# Nanobody swaps against a nuclear transport factor 2 family protein

Target, a nuclear transport factor 2 family protein from Actinomycetota: MTVESTALQDQLDIMRLHHRYAWCLDHRDWSGLAGCFVDDAVVDYGTLGGDLVGAATVADFCRSVLEGLDASQHLIGNTMADVDGDEATATCYFQAQHVFVSDNGANTYLVAGTYTDQLRRVSDGWRIVRRTLTPMWRDGNAGVFAEAAARLAART

Starting nanobody, numbered sequentially along its chain: QVQLVETGGGLVQPGGSLRLSCAASGFTFKNVNFGWARQVPGKGLEWVSYIFRKELTDYQDSVKGRFTISRDNAKSTVYLQMNSLKPEDTAVYYCATFGALSSSGKILASWGQGTQVTVSS

Here is the predicted structure of the unmutated complex.
Amino acid sequence: MTVESTALQDQLDIMRLHHRYAWCLDHRDWSGLAGCFVDDAVVDYGTLGGDLVGAATVADFCRSVLEGLDASQHLIGNTMADVDGDEATATCYFQAQHVFVSDNGANTYLVAGTYTDQLRRVSDGWRIVRRTLTPMWRDGNAGVFAEAAARLAART
Amino acid sequence: QVQLVETGGGLVQPGGSLRLSCAASGFTFKNVNFGWARQVPGKGLEWVSYIFRKELTDYQDSVKGRFTISRDNAKSTVYLQMNSLKPEDTAVYYCATFGALSSSGKILASWGQGTQVTVSS
């Protein structure tokens, strides 16, 4: 494997890490989500929550926000990564739709912004060490999060 | 032990004002999102306003421009300033948390006991 081939593989692997993160969130794969991070990762999700310390804490937080929703969809694009050995920095855009359906119909809330990542190569790929969410715009009714949390709490 | 205690309700004439307070304890207040919900007699619970930990706010359309939610992290208190009150605003008002974790990492969804607001001539 040449130096150029390794560099291209790193770019693809980091992009796949971003896509795996979104897939885990939207399919409620909380252990898979935790696996996107190093064990002691630090995450700031902006307005919704942070600073979260630890992959398990990140997964528990995301579950608390998302599990009560009827649907979510995180679309990630525009990944740019700068790799330096076993460390990297990356940025991407996201758009995340959230849906809550009640007797009064469906409410949605779209959040759009960027993730800024510090990454580390581990034995079987890349992991997030630090993530900061920066919001750019939003649309809809953020009350879906409160209704989802109430639904989840009611399941006891 | 998570506690939310609402105060500030009462009887007021149409066009009047009230300020509700929600005193919170048992968790790291600054990291938690809050909302006010109300229960109108004979109807379900509806969200009125919410405030996120970084002070992003939003309001139900029927209260926009009349109600203002705020928080004081130093006092661990959330407020709802209600101006230009209407008879339709008559309800029991509840403070609630959402998207929060306890110090042990468990999901928090907590409600206060509520405070009655009555708007009547």
């Amino acid at each position: 494997m040449t130096v150029e081939s390794t560099a291209l593989q790193d770019q693809l692997d980091i992009m796949r890490l971003h896509h795996r993160y979104a897939w885990c969130l939207d399919h409620r794969d909380w252990s898979g989500l935790a696996g996107c991070f190093v064990d002691d990762a630090v995450v700031d999700y902006g307005t919704l929550g942070g600073d979260l310390v630890g992959a398990a804490t990140v997964a528990d937080f995301c579950r608390s926000v998302l599990e009560g929703l009827d649907a979510s969809q995180h679309l990630i694009g525009n990944t740019m990564a700068d790799v330096d050995g076993d460390e990297a920095t990356a940025t991407c855009y996201f758009q995340a739709q959230h849906v809550f359906v009640s007797d009064n119909g469906a409410n949605t809330y779209l959040v759009a912004g960027t993730y800024t990542d510090q990454l580390r190569r581990v034995s079987d790929g890349w992991r997030i060490v630090r993530r900061t969410l920066t919001p750019m715009w939003r649309d809809g009714n953020a009350g879906v999060f409160a209704e989802a949390a109430a639904r989840l709490a009611a399941r006891t | 032990q998570v506690q939310l205690v609402e105060t500030g309700g009462g009887l007021v004439q149409p066009g009047g004002s009230l300020r509700l307070s929600c005193a919170a304890s048992g968790f790291t207040f600054k990291n938690v999102n809050f909302g006010w919900a109300r229960q109108v007699p004979g109807k379900g619970l509806e969200w009125v306003s919410y405030i996120f930990r970084k002070e992003l706010t939003d309001y139900q359309d029927s209260v926009k421009g009349r109600f203002t939610i705020s928080r004081d992290n130093a006092k661990s208190t959330v407020y709802l300033q209600m101006n230009s009150l209407k008879p339709e605003d008559t309800a029991v008002y509840y403070c609630a948390t959402f998207g929060a974790l306890s110090s042990s990492g468990k999901i928090l969804a907590s409600w206060g006991q509520g405070t009655q607001v009555t708007v009547s001539s």

Every structure and binding effect described here is a computational prediction, not a measurement.

## F98Y

The starting nanobody is the first template, the best design so far against which a variant is compared. How does F98Y in its CDR3 fare?

Result: The swap is predicted to weaken binding greatly. Binder F98 rests against helical target residues F145 and A146, whereas the variant has no reliable docked structure. Tyrosine adds only a hydroxyl, and the contacts do not explain so large a loss.

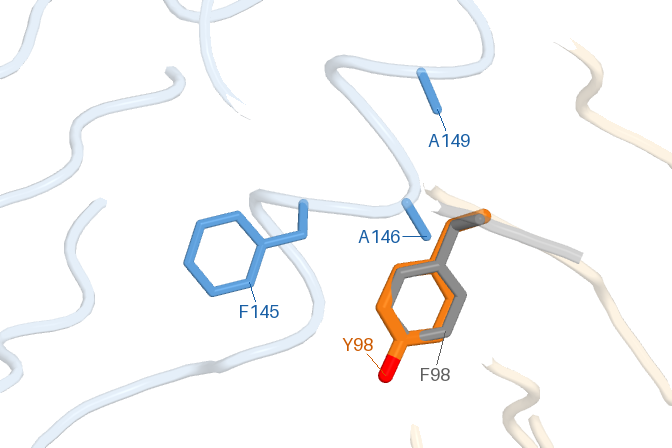
F98Y near target F145, A146 and A149, with the old side chain gray, the new one orange and target residues blue. The close-ups each come from a single predicted structure, whose polar contacts are dashed; the text counts only contacts that most of the models share.

## T57S and G99E

What happens with T57S in CDR2 and G99E in CDR3?

Result: The pair comes out far behind in the prediction, with no dependable pose. Binder T57 only grazes target R138, while G99 lies lightly against target L48, F61, S64, V65 and A149. Glutamate may crowd these mostly nonpolar neighbors, though neither swap is isolated.

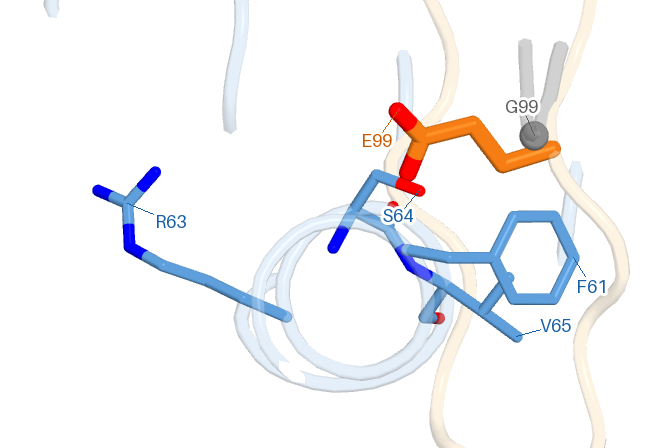
G99E, overlaid on the earlier design's pose, near target F61, R63, S64 and V65.

## L56R and F98L

How does the binder take L56R in CDR2 with F98L in CDR3?

Result: This variant is computed to be highly unfavorable and cannot be placed with confidence. Binder L56 lies against target T47 and R138, so arginine could bring like charges together. Leucine at 98 also removes the ring facing target F145. Either may be responsible.

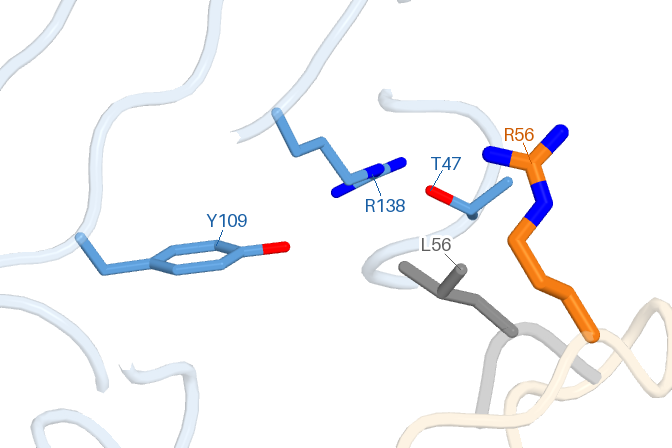
L56R near target T47, Y109 and R138.

## F98I and G99K

What do the adjacent CDR3 swaps F98I and G99K do?

Result: Together they are predicted to weaken binding sharply, and docking becomes uncertain. Isoleucine lacks the flat face that F98 offers target F145 and A146, while lysine puts a long, charged chain where glycine has none. Their separate costs are unknown.

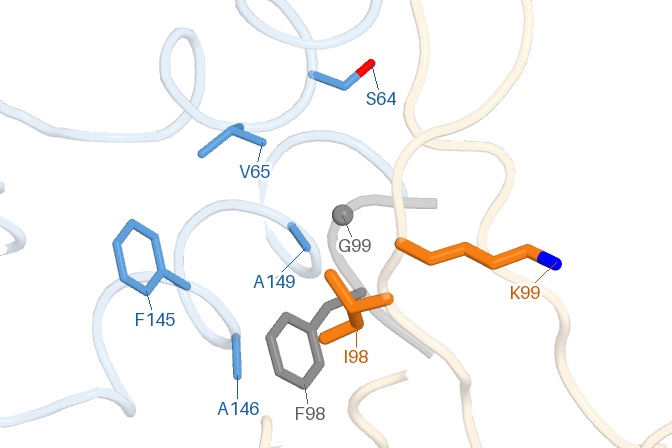
F98I and G99K near target S64, V65, F145, A146 and A149.

## I107D

Does I107D in CDR3 help or hurt?

Result: It falls far behind in the prediction. Binder I107 leans on helical target S64, and no trustworthy pose emerges with aspartate. This template may depend on that packing, which a short, charged side chain would reproduce poorly.

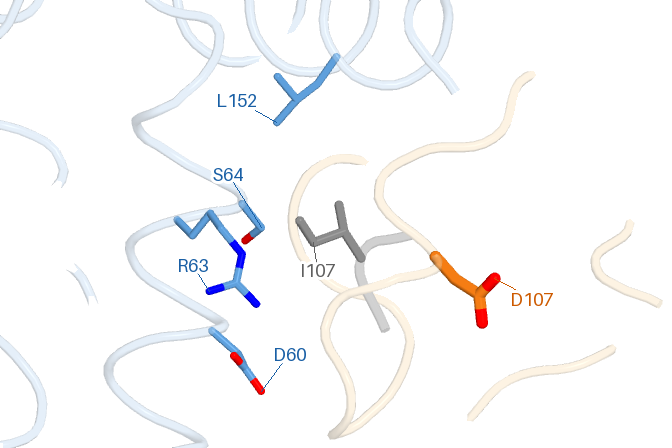
I107D near target D60, R63, S64 and L152.

## F52I and L101K

What follows from F52I in CDR2 with L101K in CDR3?

Result: The combination is computed to be very unfavorable, leaving no convincing complex. Binder F52 covers target T47, L48 and A142, and L101 touches target F61. Shrinking one hydrophobic side chain and charging the other could each be costly.

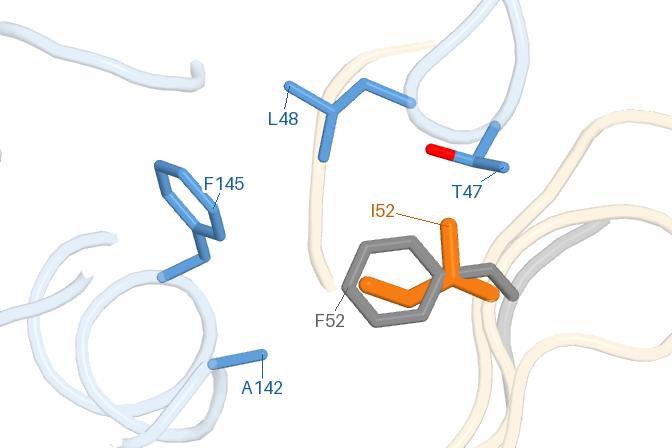
F52I, overlaid on the earlier design's pose, near target T47, L48, A142 and F145.

## K54Q

How does K54Q in CDR2 compare with the template?

Result: It is predicted to weaken binding, and its pose is uncertain. Binder K54 forms a salt bridge with target D44 and lies along target G46 and T47. Glutamine keeps much of the bulk without the charge, which may be a poor trade here.

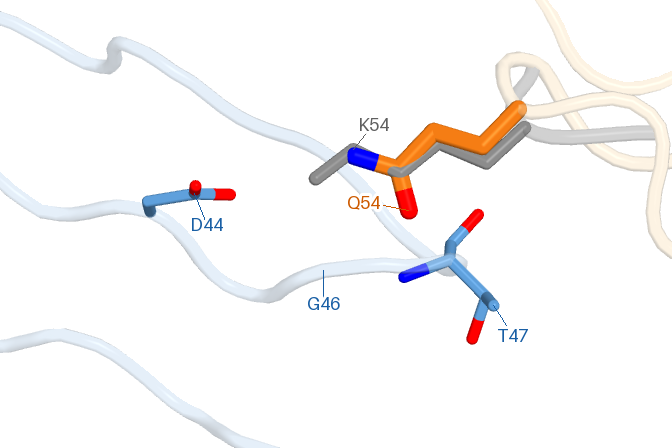
K54Q near target D44, G46 and T47.

## F52S

What is the effect of F52S in CDR2?

Result: The variant lands far behind in the prediction, without a reliable binding mode. Small, polar serine cannot span target T47, L48 and A142 as phenylalanine does, so lost nonpolar contact is the likely cause.

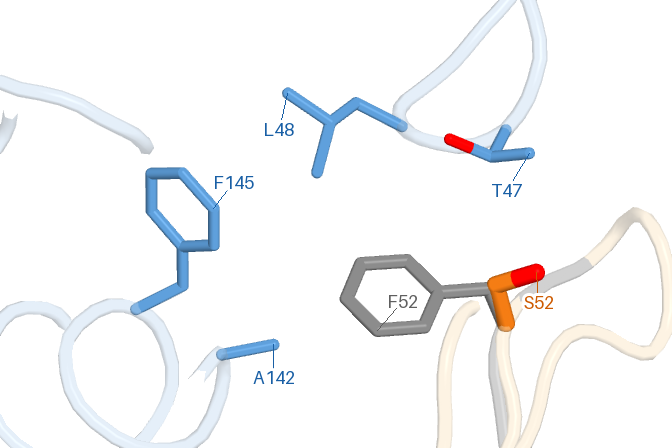
F52S, overlaid on the earlier design's pose, near target T47, L48, A142 and F145.

## A100Y

What does A100Y in CDR3 do?

Result: It is predicted to strengthen binding and becomes the template. Alanine has no lasting target contact, but tyrosine reaches D60, F61 and S64 on a target helix, probably covering unused surface with its ring. Elsewhere, binder A109 meets target A150 and framework W47 gains a hydrogen bond to target E147, while binder N33 and Y50 lose theirs to the target backbone.

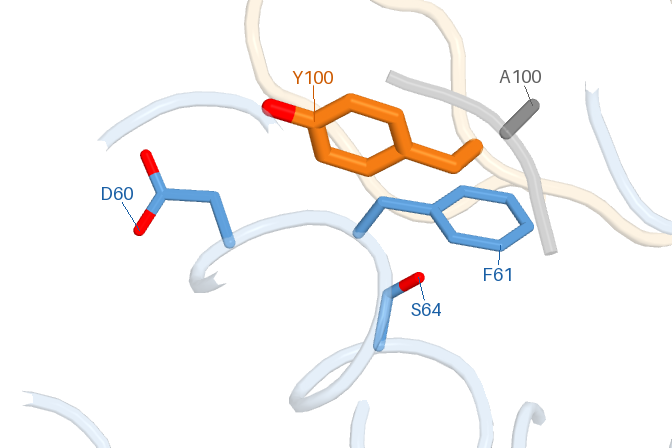
A100Y near target D60, F61 and S64.

## F52I

With Y100 in place, how does F52I fare alone?

Result: The swap is computed to be strongly unfavorable, with no credible pose. Binder F52 now touches target F145 as well as T47, L48 and A142. Since both isoleucine and serine do badly, hydrophobicity alone seems insufficient, and the ring's reach probably matters.

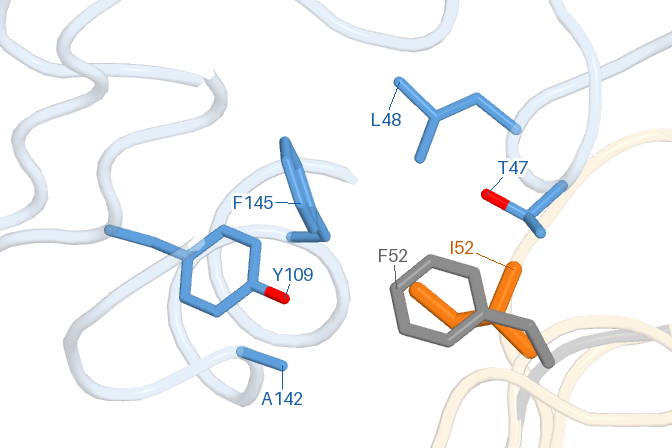
F52I, overlaid on the earlier design's pose, near target T47, L48, A142 and F145.

## F98Y with Y100 present

What does F98Y do on this template?

Result: Predicted binding is essentially unchanged, so F98 stays. Tyrosine meets target F145 and A146 just as phenylalanine does. The same swap is very costly in the starting design, which suggests that Y100 makes the interface more forgiving.

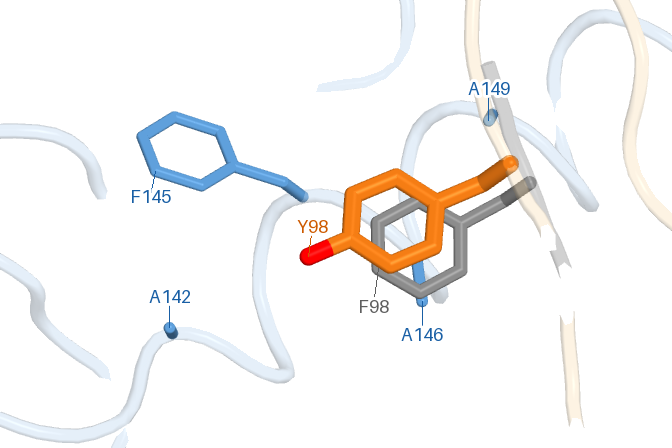
F98Y near target A142, F145, A146 and A149.

## K54G and A109F

How do K54G in CDR2 and A109F in CDR3 perform together?

Result: The pair comes out far ahead in the prediction, and both swaps carry forward. Binder position 54 gives up its salt bridge to target D44 but gains a backbone-to-backbone hydrogen bond with target T47, perhaps through glycine's flexibility. Binder F109 extends alanine's contact with target A149 and A150 to A153, on a helix face whose small side chains leave room for a ring.

Binder R53 also gains hydrogen bonds to the backbone of target G49 and D51, while W47 loses its bond to target E147. The credit cannot be divided between the swaps, but the salt bridge is evidently dispensable here.

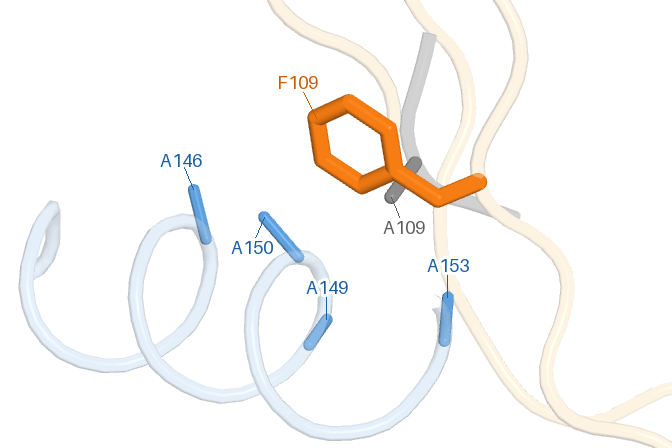
A109F near target A146, A149, A150 and A153.

## F98W and S102V

What comes of F98W and S102V, both in CDR3?

Result: They are predicted to strengthen binding, giving a new template. In the preceding one, binder F98 touches target A146 and A149; the larger tryptophan reaches F145 too. Valine meets helical target T57, where serine has no persistent contact. Both plausibly bury more nonpolar surface, though their shares are unknown. Hydrogen bonds shift as well, with binder W47 regaining target E147 and Y50 finding target N141, while R53 and D58 each lose one to the target backbone.

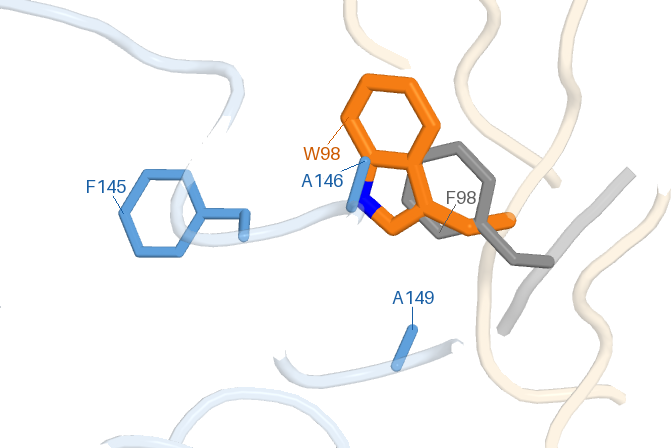
F98W near target F145, A146 and A149.

## I107D with Y100, G54, F109, W98 and V102 present

How does I107D fare in this setting?

Result: It comes out about level in the prediction and is not kept. Binder I107 packs against target S64, A149 and L152, while aspartate instead forms a salt bridge with target R63, and several other contacts rearrange. The bridge may offset the lost packing in a design that, unlike the start, has enough other support.

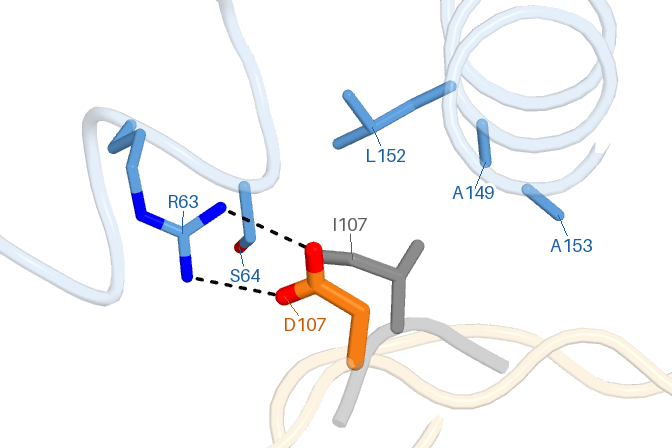
I107D near target R63, S64, A149, L152 and A153.

## E55G

What does E55G in CDR2 change?

Result: The swap is computed to be roughly neutral, and the template stands. Both residues make the same backbone hydrogen bond with target T47, so the glutamate side chain appears to contribute little.

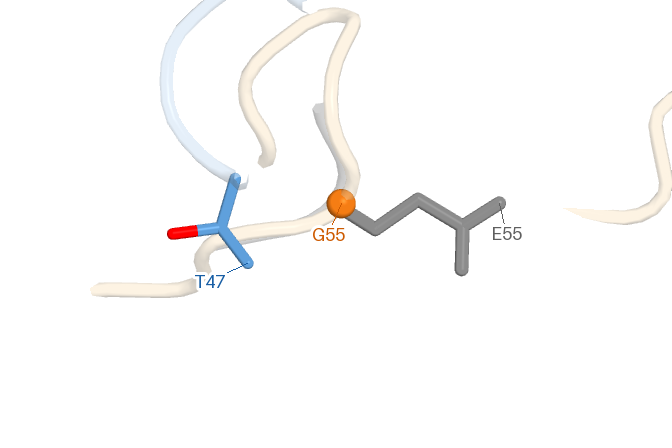
E55G near target T47.

## D58Y

What is the effect of D58Y in CDR2?

Result: It is predicted to weaken binding greatly. Binder D58 hydrogen-bonds to target Y109 and forms a salt bridge with target R138, both strand residues. Tyrosine loses these and settles against target N141 and A142, while binder Y50 loses its bond to N141. The new packing apparently cannot replace a well-matched carboxylate.

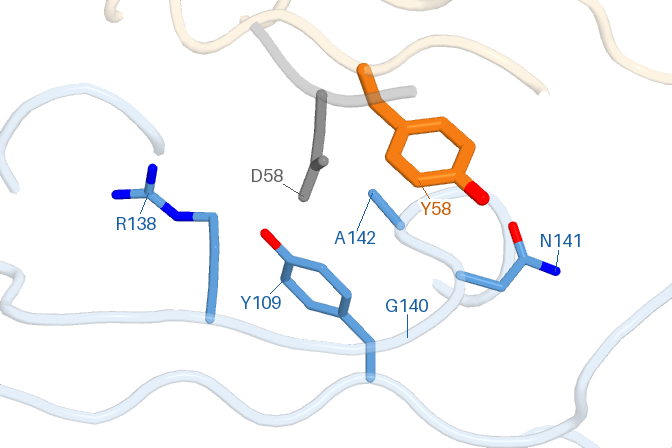
D58Y near target Y109, R138, N141 and A142.

## W98F and F109I

How do the CDR3 swaps W98F and F109I compare with the template?

Result: The variant comes out behind in the prediction. Binder position 98 keeps target F145 and A146 but loses A149, and position 109 keeps target A150 but loses A146. Smaller side chains probably cover this helix less well, though neither swap is tested separately.

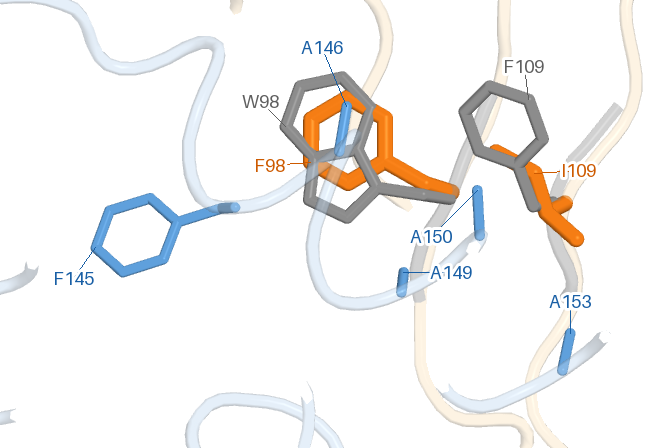
W98F and F109I near target F145, A146, A149, A150 and A153.

## T57Y and V102S

What happens with T57Y in CDR2 and V102S in CDR3?

Result: The pair is computed to be unfavorable. Binder T57 only brushes target R138, and tyrosine finds no stable partner. Serine at 102 gives up valine's contact with the target's own T57. That loss may explain the result, but the tyrosine could also contribute.

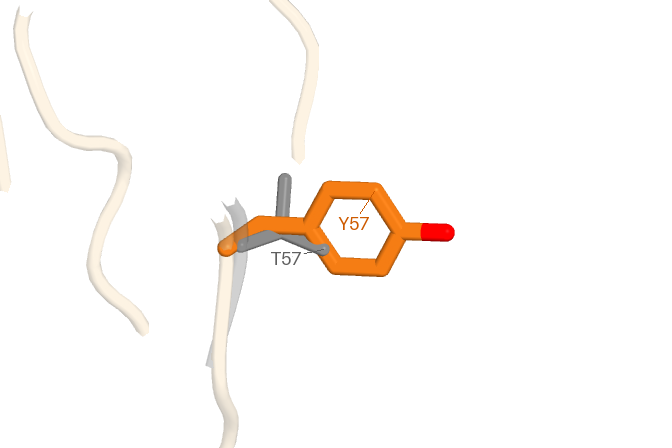
T57Y, with no target residue close enough to be drawn.

## What this target wants from a binder

The best design carries K54G, F98W, A100Y, S102V and A109F. It comes out far ahead of the start in the prediction, with a confidently modelled interface.

Final nanobody: QVQLVETGGGLVQPGGSLRLSCAASGFTFKNVNFGWARQVPGKGLEWVSYIFRGELTDYQDSVKGRFTISRDNAKSTVYLQMNSLKPEDTAVYYCATWGYLVSSGKILFSWGQGTQVTVSS

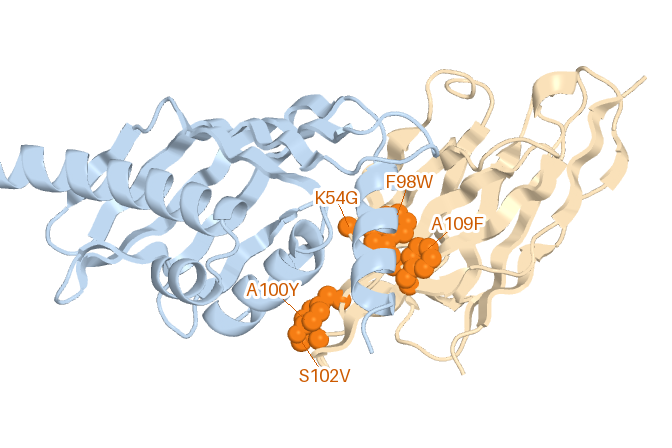
The final complex, with the target pale blue, the binder pale orange and side chains that differ from the start as orange spheres.

The predictions favor aromatic CDR3 side chains against the target's helices. Binder Y100 covers target D60, F61 and S64, while W98 and F109 cover the alanine-rich face from F145 to A150. Binder V102 adds a small nonpolar contact with target T57. Of these, only Y100 has its benefit isolated.

In CDR2, the predictions favor phenylalanine at 52 against target L48, A142 and F145, and aspartate at 58 for target Y109 and R138. Binder residues 54 to 56 hold target T47 through backbone hydrogen bonds, with glycine fitting well at 54. Binder W47 and Y50 supply further contacts but are never varied.

The clearest things to avoid are losing the ring at binder position 52 and replacing the charge at 58 with a ring. Charged residues at 56, 99 or 101 and aliphatic ones at 98 or 109 are also suspect, though they appear only in paired swaps. Position 55 tolerates glycine, while Y98 and D107 are tolerated only on improved templates, so a swap's predicted effect depends on the interface around it.